Interviewer: What surface does the binder cover on this target, cobalt-precorrin-5B (C(1))-methyltransferase from Falsochrobactrum?

Designer: A largely nonpolar patch of helix ends, strands and proline-rich loops, with acidic edges. Every structure and outcome here is a computed prediction, not a laboratory measurement.

Interviewer: The target sequence is: MNDETLPENKTSTETPEEAIGTYATAAAKAALTALITGNFPDPVGIILPDGEVPYFQLAYEGLGEGYAMAGIIRHEDHMQDEPGDSEGTTIISTVFPAPPGSGIIFQAGEGVDETALDPLSRRLTMEICEHICAEYDLPADLVVTISIPQSEAPH

The starting binder, 90 residues long, is: RRRRRRLRRLRRLKRWFLIIYRFLRFYAEEYLERFGGDFEGYETPSTFLELLEKVWEKVESSEDEEEFYELMEEMWEIYEEFEEEFEAAR

Backbone model:
């Protein structure tokens, strides 16, 4: 009769897609904000479904002609003590306009499969992008490309 | 209050239109650099850039929100024609 064992730990990072989803969402928020305003929020905060508001430092910022990129490094749960080489995974979100009526379109970029972003992360990113666009009275027709590039930075 | 909200909305739409214009222009310029040398005398990307600029000039001078939406559709139609022409040329 008593199966009221409440799970104490939420295993939100059980899969690779779930592990990168929050980072991709935060990077997309930062990129979209910069696309609209010209300035990257750094750190960038997002409101999760559970009400927590984590903040992320940007490791990569790129503002181009009509598009913006933001990257966040996800560190594993273990600390690495090696100098200079304890790198995590860099998750980059790139945002640019889409035709009227498109809504928020997700694309897999370099290093990412088409199924890399789980449905929850897709919905959260879409809601955040829609909220930002609504705050600025802009149509929410965008492409969000998620990339996990190699560790060596391009030019 | 209603006039102030309308003016703010118009400024935001112009800013967004500029973002779209810059993106489509950037796309066309990158395409020209990659494929323009392989297609000597190819004029479609230059015509595309000229059409985009004409639409942007209309947006810059406009104060009519309905016209902005019409111009936005026109800009994306120009882009679609560009993509079709280049896919056909390849």
């Amino acid at each position: 009769m008593n199966d009221e064992t409440l799970p104490e730990n939420k295993t939100s990072t059980e899969t690779p897609e779930e592990a990168i989803g929050t980072y991709a969402t935060a990077a997309a928020k930062a990129a979209l904000t910069a696309l609209i305003t010209g300035n990257f929020p750094d750190p960038v905060g997002i409101i999760l479904p559970d009400g927590e508001v984590p903040y992320f430092q940007l490791a990569y910022e790129g503002l181009g002609e009509g598009y913006a990129m933001a990257g966040i490094i996800r560190h594993e749960d273990h600390m690495q003590d090696e100098p200079g080489d304890s790198e995590g995974t860099t998750i980059i979100s790139t945002v640019f306009p889409a035709p009227p009526g498109s809504g928020i379109i997700f694309q897999a970029g370099e290093g990412v499969d088409e199924t890399a972003l789980d449905p929850l992360s897709r919905r959260l990113t879409m809601e955040i992008c829609e909220h930002i666009c609504a705050e600025y009275d802009l149509p929410a027709d965008l492409v969000v490309t998620i990339s996990i590039p190699q560790s060596e930075a391009p030019h | 209050r209603r006039r102030r909200r309308r003016l703010r909305r118009l400024r935001r739409l112009k800013r967004w239109f500029l973002i779209i214009y810059r993106f489509l222009r950037f796309y066309a310029e990158e395409y020209l650099e990659r494929f323009g040398g392989d297609f000597e005398g190819y004029e479609t990307p230059s015509t595309f850039l000229e059409l985009l600029e004409k639409v942007w000039e209309k947006v810059e001078s406009s104060e009519d929100e309905e016209e902005f939406y019409e111009l936005m559709e026109e800009m994306w139609e120009i882009y679609e024609e560009f993509e079709e022409e280049f896919e056909a040329a390849r």

How do they meet?

Designer: The binder's first helix lays Trp16, Ile19, Ile20, Phe23 and Phe26 across the patch, while its Arg12 and Arg22 form salt bridges to the target's Asp137 and Glu65. Its third helix adds Met72 and Trp76. This design is our initial reference, the best so far, and each substitution changes the binder.

Interviewer: What is the expected outcome of Arg8Phe, Arg22Ala and Ala28Val?

Designer: Probably unchanged binding, so the reference stays. Positions 8 and 28 make no lasting target contact. Ala22 still touches the target's Glu65 without the salt bridge, suggesting that bridge is dispensable, though the binder's Arg15 gains a possibly compensating hydrogen bond to the target's Ile36 backbone.

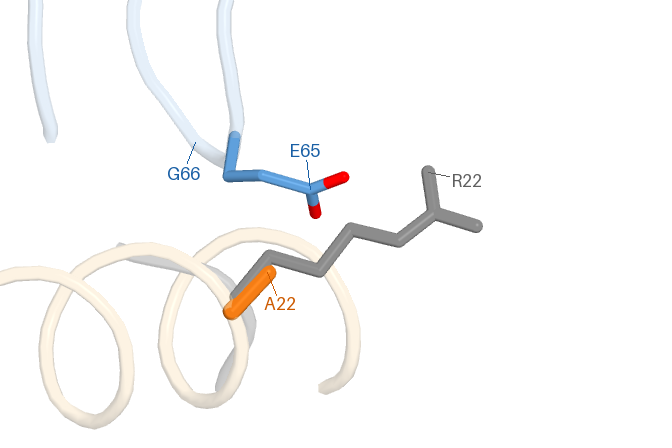
Arg22Ala beside the target's Glu65 and Gly66, with the old side chain gray, the new orange and the target blue. Throughout, dashed lines are the polar contacts of just the one model drawn; some don't hold up in repeat predictions, and the text doesn't count them.

Interviewer: Do Ile19Glu and Trp76Val raise, lower or preserve binding?

Designer: They lower predicted binding sharply, leaving no reliable placement. Ile19 covers the target's Leu35 and Gly66, where a charge may be costly to bury. Valine probably cannot span the target's Pro97 to Pro100 as Trp76 does.

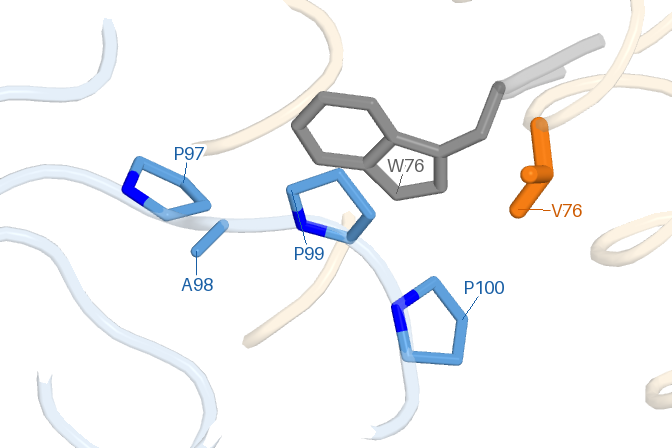
Trp76Val, overlaid on the reference pose, by the target's Pro97 to Pro100.

Interviewer: How does the Arg15Lys, Phe23Tyr mutant compare?

Designer: It probably underperforms the reference. Lys15 loses arginine's faint contact with the target's Ile36. Tyr23 keeps phenylalanine's target partners, Gly66, Phe96 and Pro97, but the binder's Phe26 leaves Glu65. The added hydroxyl may sit awkwardly.

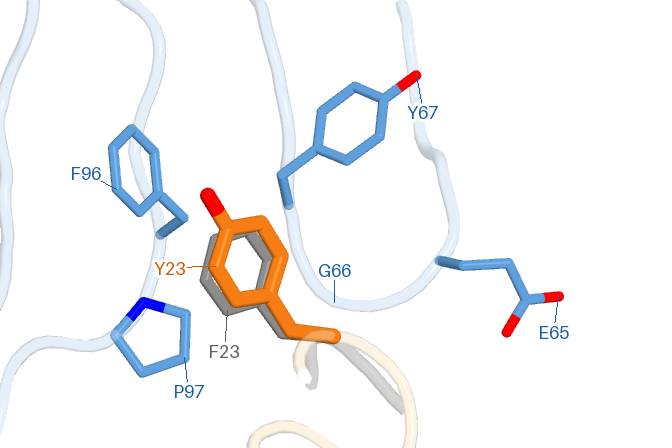
Phe23Tyr near the target's Gly66, Phe96 and Pro97.

Interviewer: Does the binder bind better with Arg12Tyr and Trp16Met?

Designer: No, far worse in the prediction, and its position becomes uncertain. Trp16 fits against the target's Leu35, Leu138, Pro139 and Leu142, which slender methionine may cover poorly. Tyrosine also cannot keep Arg12's salt bridge.

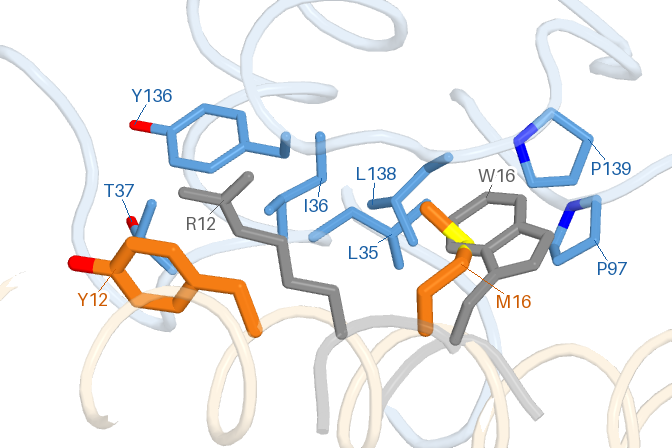
Trp16Met and Arg12Tyr near the target's Leu35, Tyr136, Leu138 and Pro139.

Interviewer: Does the Arg12Tyr, Arg22Gln, Phe26Ile mutant bind less well?

Designer: Yes, it is predicted to bind less well, without a dependable arrangement. Both salt-bridging arginines go, along with the ring lying against the target's Glu65 and Tyr67. I cannot separate those effects.

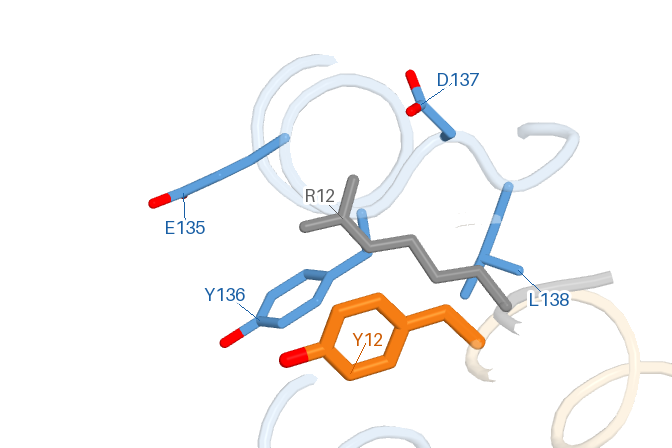
Arg12Tyr beside the target's Tyr136, Asp137 and Leu138.

Interviewer: Is the Arg12Tyr, Arg15Ile mutant worse at binding?

Designer: Yes, the prediction is much worse, with no convincing fit. A rigid ring may not suit Arg12's place beside the target's Tyr136, and isoleucine offers no side-chain hydrogen bond near Ile36. Either could matter.

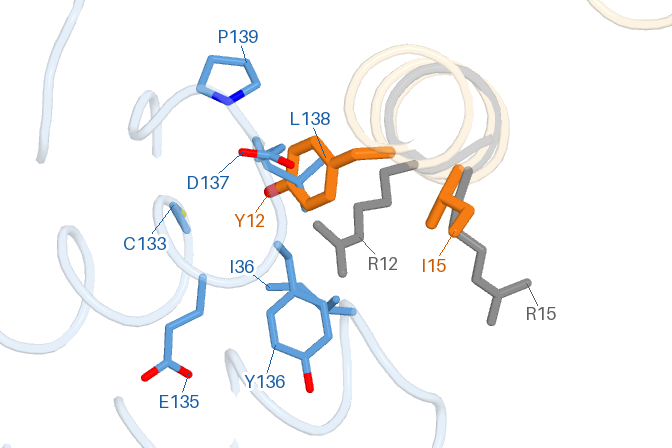
Arg12Tyr and Arg15Ile, overlaid on the reference pose, near the target's Ile36, Tyr136 and Asp137.

Interviewer: What should we expect from Leu13Phe and Ile20Met?

Designer: Probably greatly diminished binding, and the placement is unresolved. Leu13 has no persistent target contact, while Ile20 rests on the target's Pro97. Larger side chains might crowd the interface, but the contacts don't establish that.

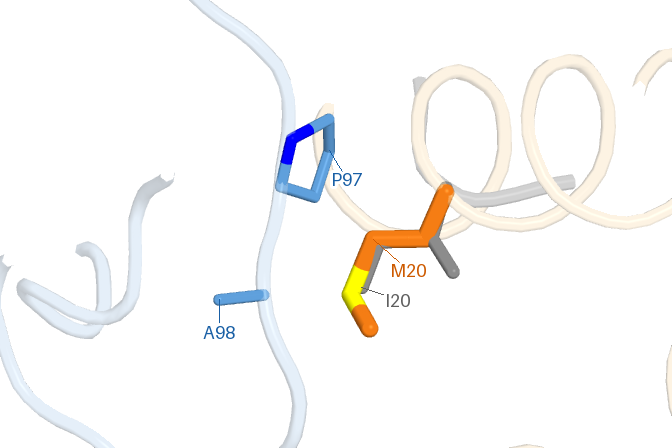
Ile20Met by the target's Pro97 and Ala98.

Interviewer: Which way do Arg15Glu, Ile20Val and Trp76Thr move binding?

Designer: Steeply down, by prediction, with no trustworthy complex. Glu15 brings negative charge toward an acidic target, Val20 trims the side chain touching the target's Pro97, and Thr76 removes the broad ring over the neighboring prolines. All could contribute.

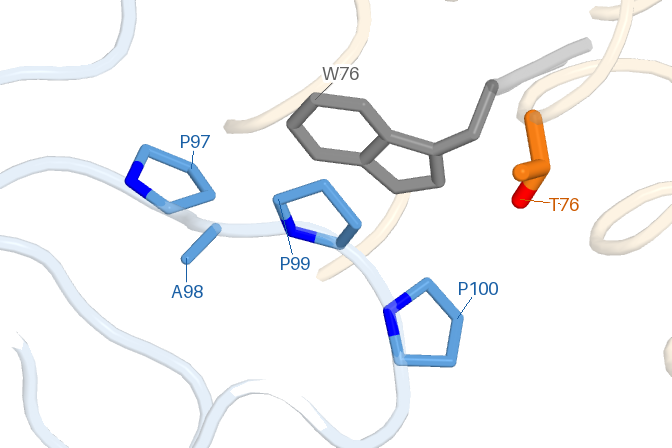
Trp76Thr, overlaid on the reference pose, by the target's Pro97 to Pro100.

Interviewer: How do you rate Ile19Glu with Phe23Lys?

Designer: It probably falls far below the reference, with no clear binding position. Both put charges where nonpolar side chains cover the target's Leu35, Gly66, Phe96 and Pro97, and shedding water there is likely expensive.

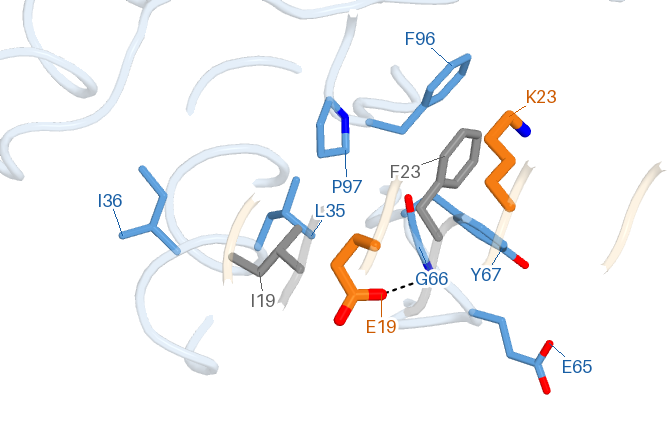
Ile19Glu and Phe23Lys near the target's Leu35, Gly66, Phe96 and Pro97.

Interviewer: Is binding better with Arg12Lys, Leu13Ala and Trp76Phe?

Designer: No, it is expected to be much worse, and the docking is doubtful. Lys12 retains the charge and Phe76 an aromatic ring, but their shapes may not suit the target's Asp137 and prolines. Ala13 could also remove support within the binder.

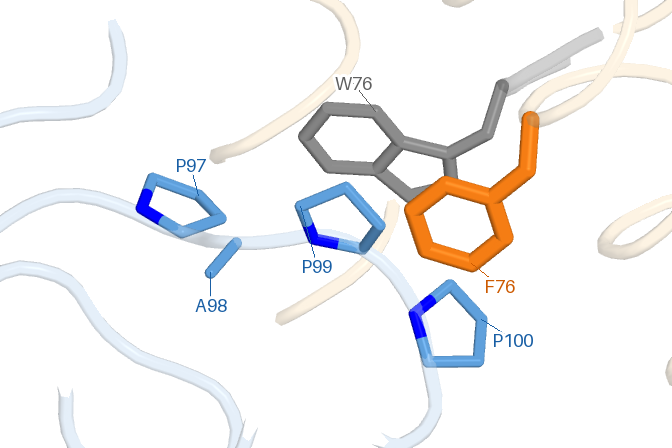
Trp76Phe, overlaid on the reference pose, by the target's Pro97 to Pro100.

Interviewer: Do Ile19Pro and Phe23His weaken binding?

Designer: Yes, the modelled binding is weaker and its geometry uncertain. Proline may distort the binder's main contact helix, while histidine brings a more polar ring to the target's Phe96 and Pro97.

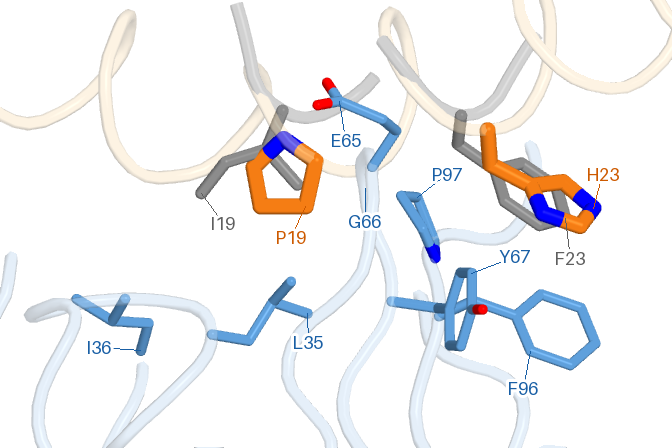
Ile19Pro and Phe23His, overlaid on the reference pose, near the target's Leu35, Gly66 and Phe96.

Interviewer: Is the Ile19Val, Phe23Tyr, Phe26Leu mutant a worse binder?

Designer: Yes, it is predicted to be worse. On the target, Val19 adds Pro97, but Tyr23 loses Gly66, and Leu26 leaves Tyr67 and only grazes Glu65. The binder's Trp16 trades Pro139 for Ile36, and its Met72 leaves Pro100, suggesting a subtly shifted fit.

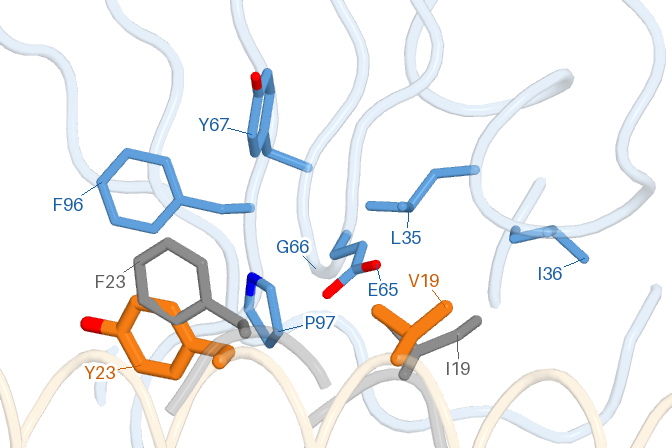
Phe23Tyr and Ile19Val near the target's Leu35, Gly66, Phe96 and Pro97.

Interviewer: What outcome is expected for Arg12Phe and Phe23Leu?

Designer: Probably much diminished binding, with no credible placement. Phe12 cannot pair with the target's Asp137, and Leu23 lacks the flat face that presumably suits Gly66, Phe96 and Pro97.

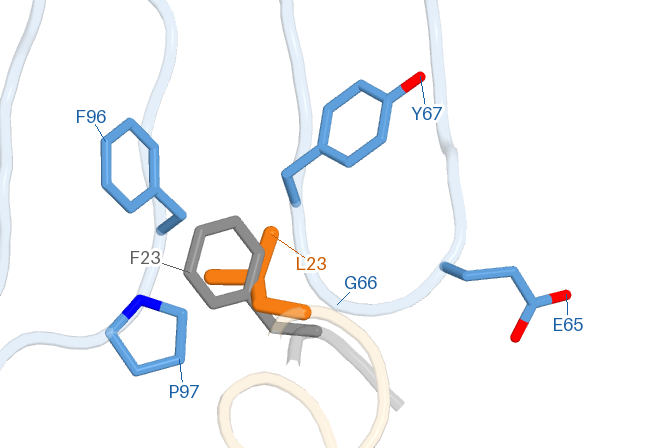
Phe23Leu, overlaid on the reference pose, near the target's Gly66, Phe96 and Pro97.

Interviewer: Do Arg12Met, Ile20Thr and Thr44Val raise, lower or preserve binding?

Designer: They raise predicted binding greatly, and this becomes the reference. Met12 gives up the Asp137 salt bridge, keeps the target's Tyr136 and adds Leu138, so a flexible nonpolar chain may suit that spot. Thr20 still meets Pro97, which the binder's Trp16 now reaches too, and Arg15 hydrogen-bonds to the target's Ile36 backbone. Val44, in a loop, stays off the interface. No substitution can take sole credit.

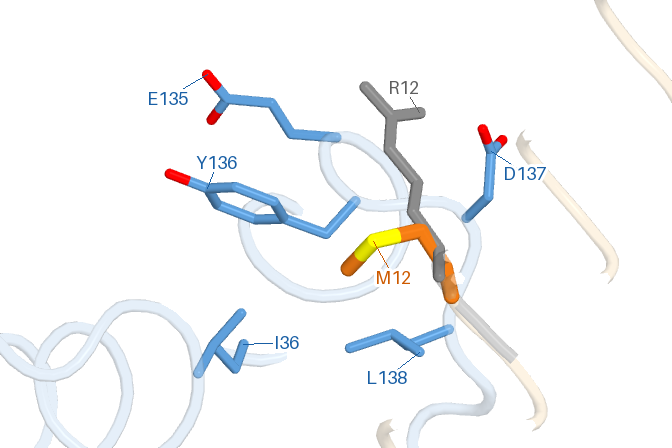
Arg12Met near the target's Ile36, Tyr136, Asp137 and Leu138.

Interviewer: How do Glu29Arg and Glu57Lys compare with that?

Designer: This mutant probably outperforms the reference, and replaces it. These positions, in the first and second helices, make no sustained target contact before or after, so contacts don't explain the gain. Added positive charge may complement the acidic target.

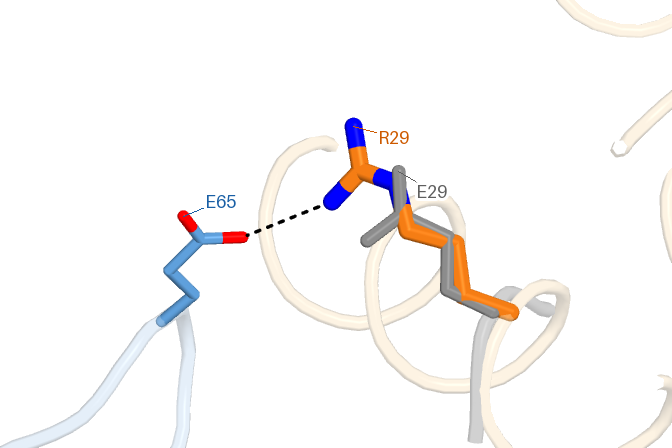
Glu29Arg with the target's Glu65.

Interviewer: Is binding better with Arg15Gln and Phe23Ile?

Designer: No, the prediction is worse. Gln15 keeps the hydrogen bond to the target's Ile36, Ile23 adds Tyr67 to its partners, and the binder's Arg25 gains a salt bridge to Glu65. Those contacts don't account for the decline, though the lost ring or charge might.

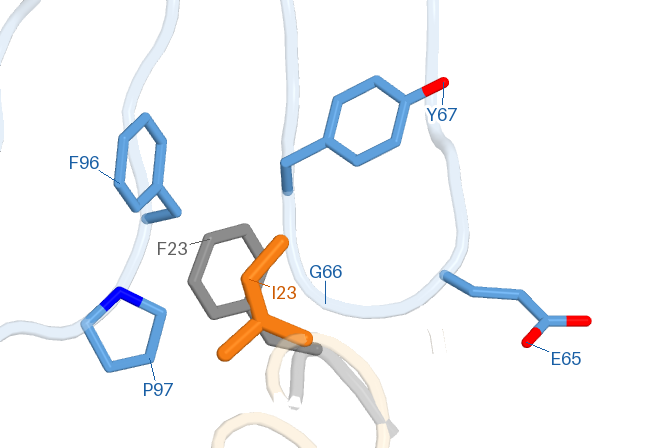
Phe23Ile near the target's Gly66, Tyr67, Phe96 and Pro97.

Interviewer: Does the Leu13Lys, Phe23Ala mutant bind less well?

Designer: Yes, less well, as modelled. Lys13 forms a salt bridge with the target's Asp137, which leucine only brushes, and Met12 gains Ile36. But Ala23 loses the target's Phe96. The binder's Phe26 and Tyr27 reach it instead, with Phe26 leaving Tyr67, apparently an incomplete replacement.

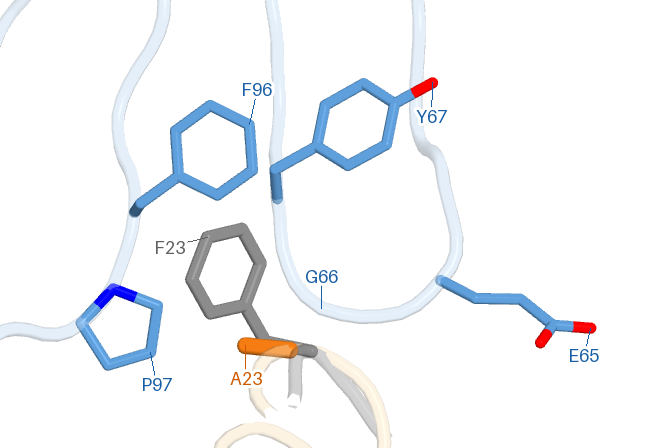
Phe23Ala near the target's Gly66, Tyr67, Phe96 and Pro97.

Interviewer: Which design is best overall?

Designer: The one carrying Arg12Met, Ile20Thr, Glu29Arg, Thr44Val and Glu57Lys, predicted to bind far better than the start, with a confidently modelled interface.

Its sequence is: RRRRRRLRRLRMLKRWFLITYRFLRFYAREYLERFGGDFEGYEVPSTFLELLEKVWKKVESSEDEEEFYELMEEMWEIYEEFEEEFEAAR

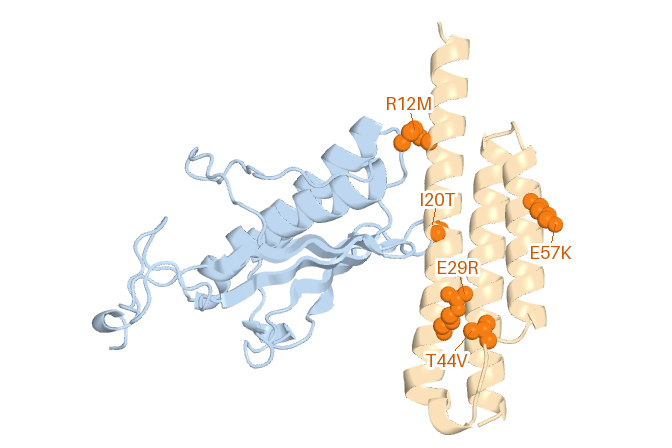
The final complex, target pale blue and binder pale orange, with changed side chains as orange spheres.

Interviewer: So what does this target want from a binder?

Designer: The predictions favor a nonpolar helical face: Trp16 against the target's Leu35, Leu138 and their neighbors, Ile19 over Leu35 and Gly66, Phe23 on Phe96 and Pro97, and Phe26 by Tyr67. The binder's Trp76 covers the target's Pro97 to Pro100, helped by Met72 and Glu73 at Pro100.

Around that core, they favor flexible Met12, small Thr20, hydrogen bonds from Arg9 and Arg15 to the target's Asp137 and Ile36 backbones, and perhaps more positive charge outside the interface. The starting salt bridges appear dispensable.

They argue against charge or proline at binder position 19, rings at 12, replacing Phe23, and shrinking Trp16, Phe26 or Trp76. Because the substitutions always come in groups, each preference remains an inference.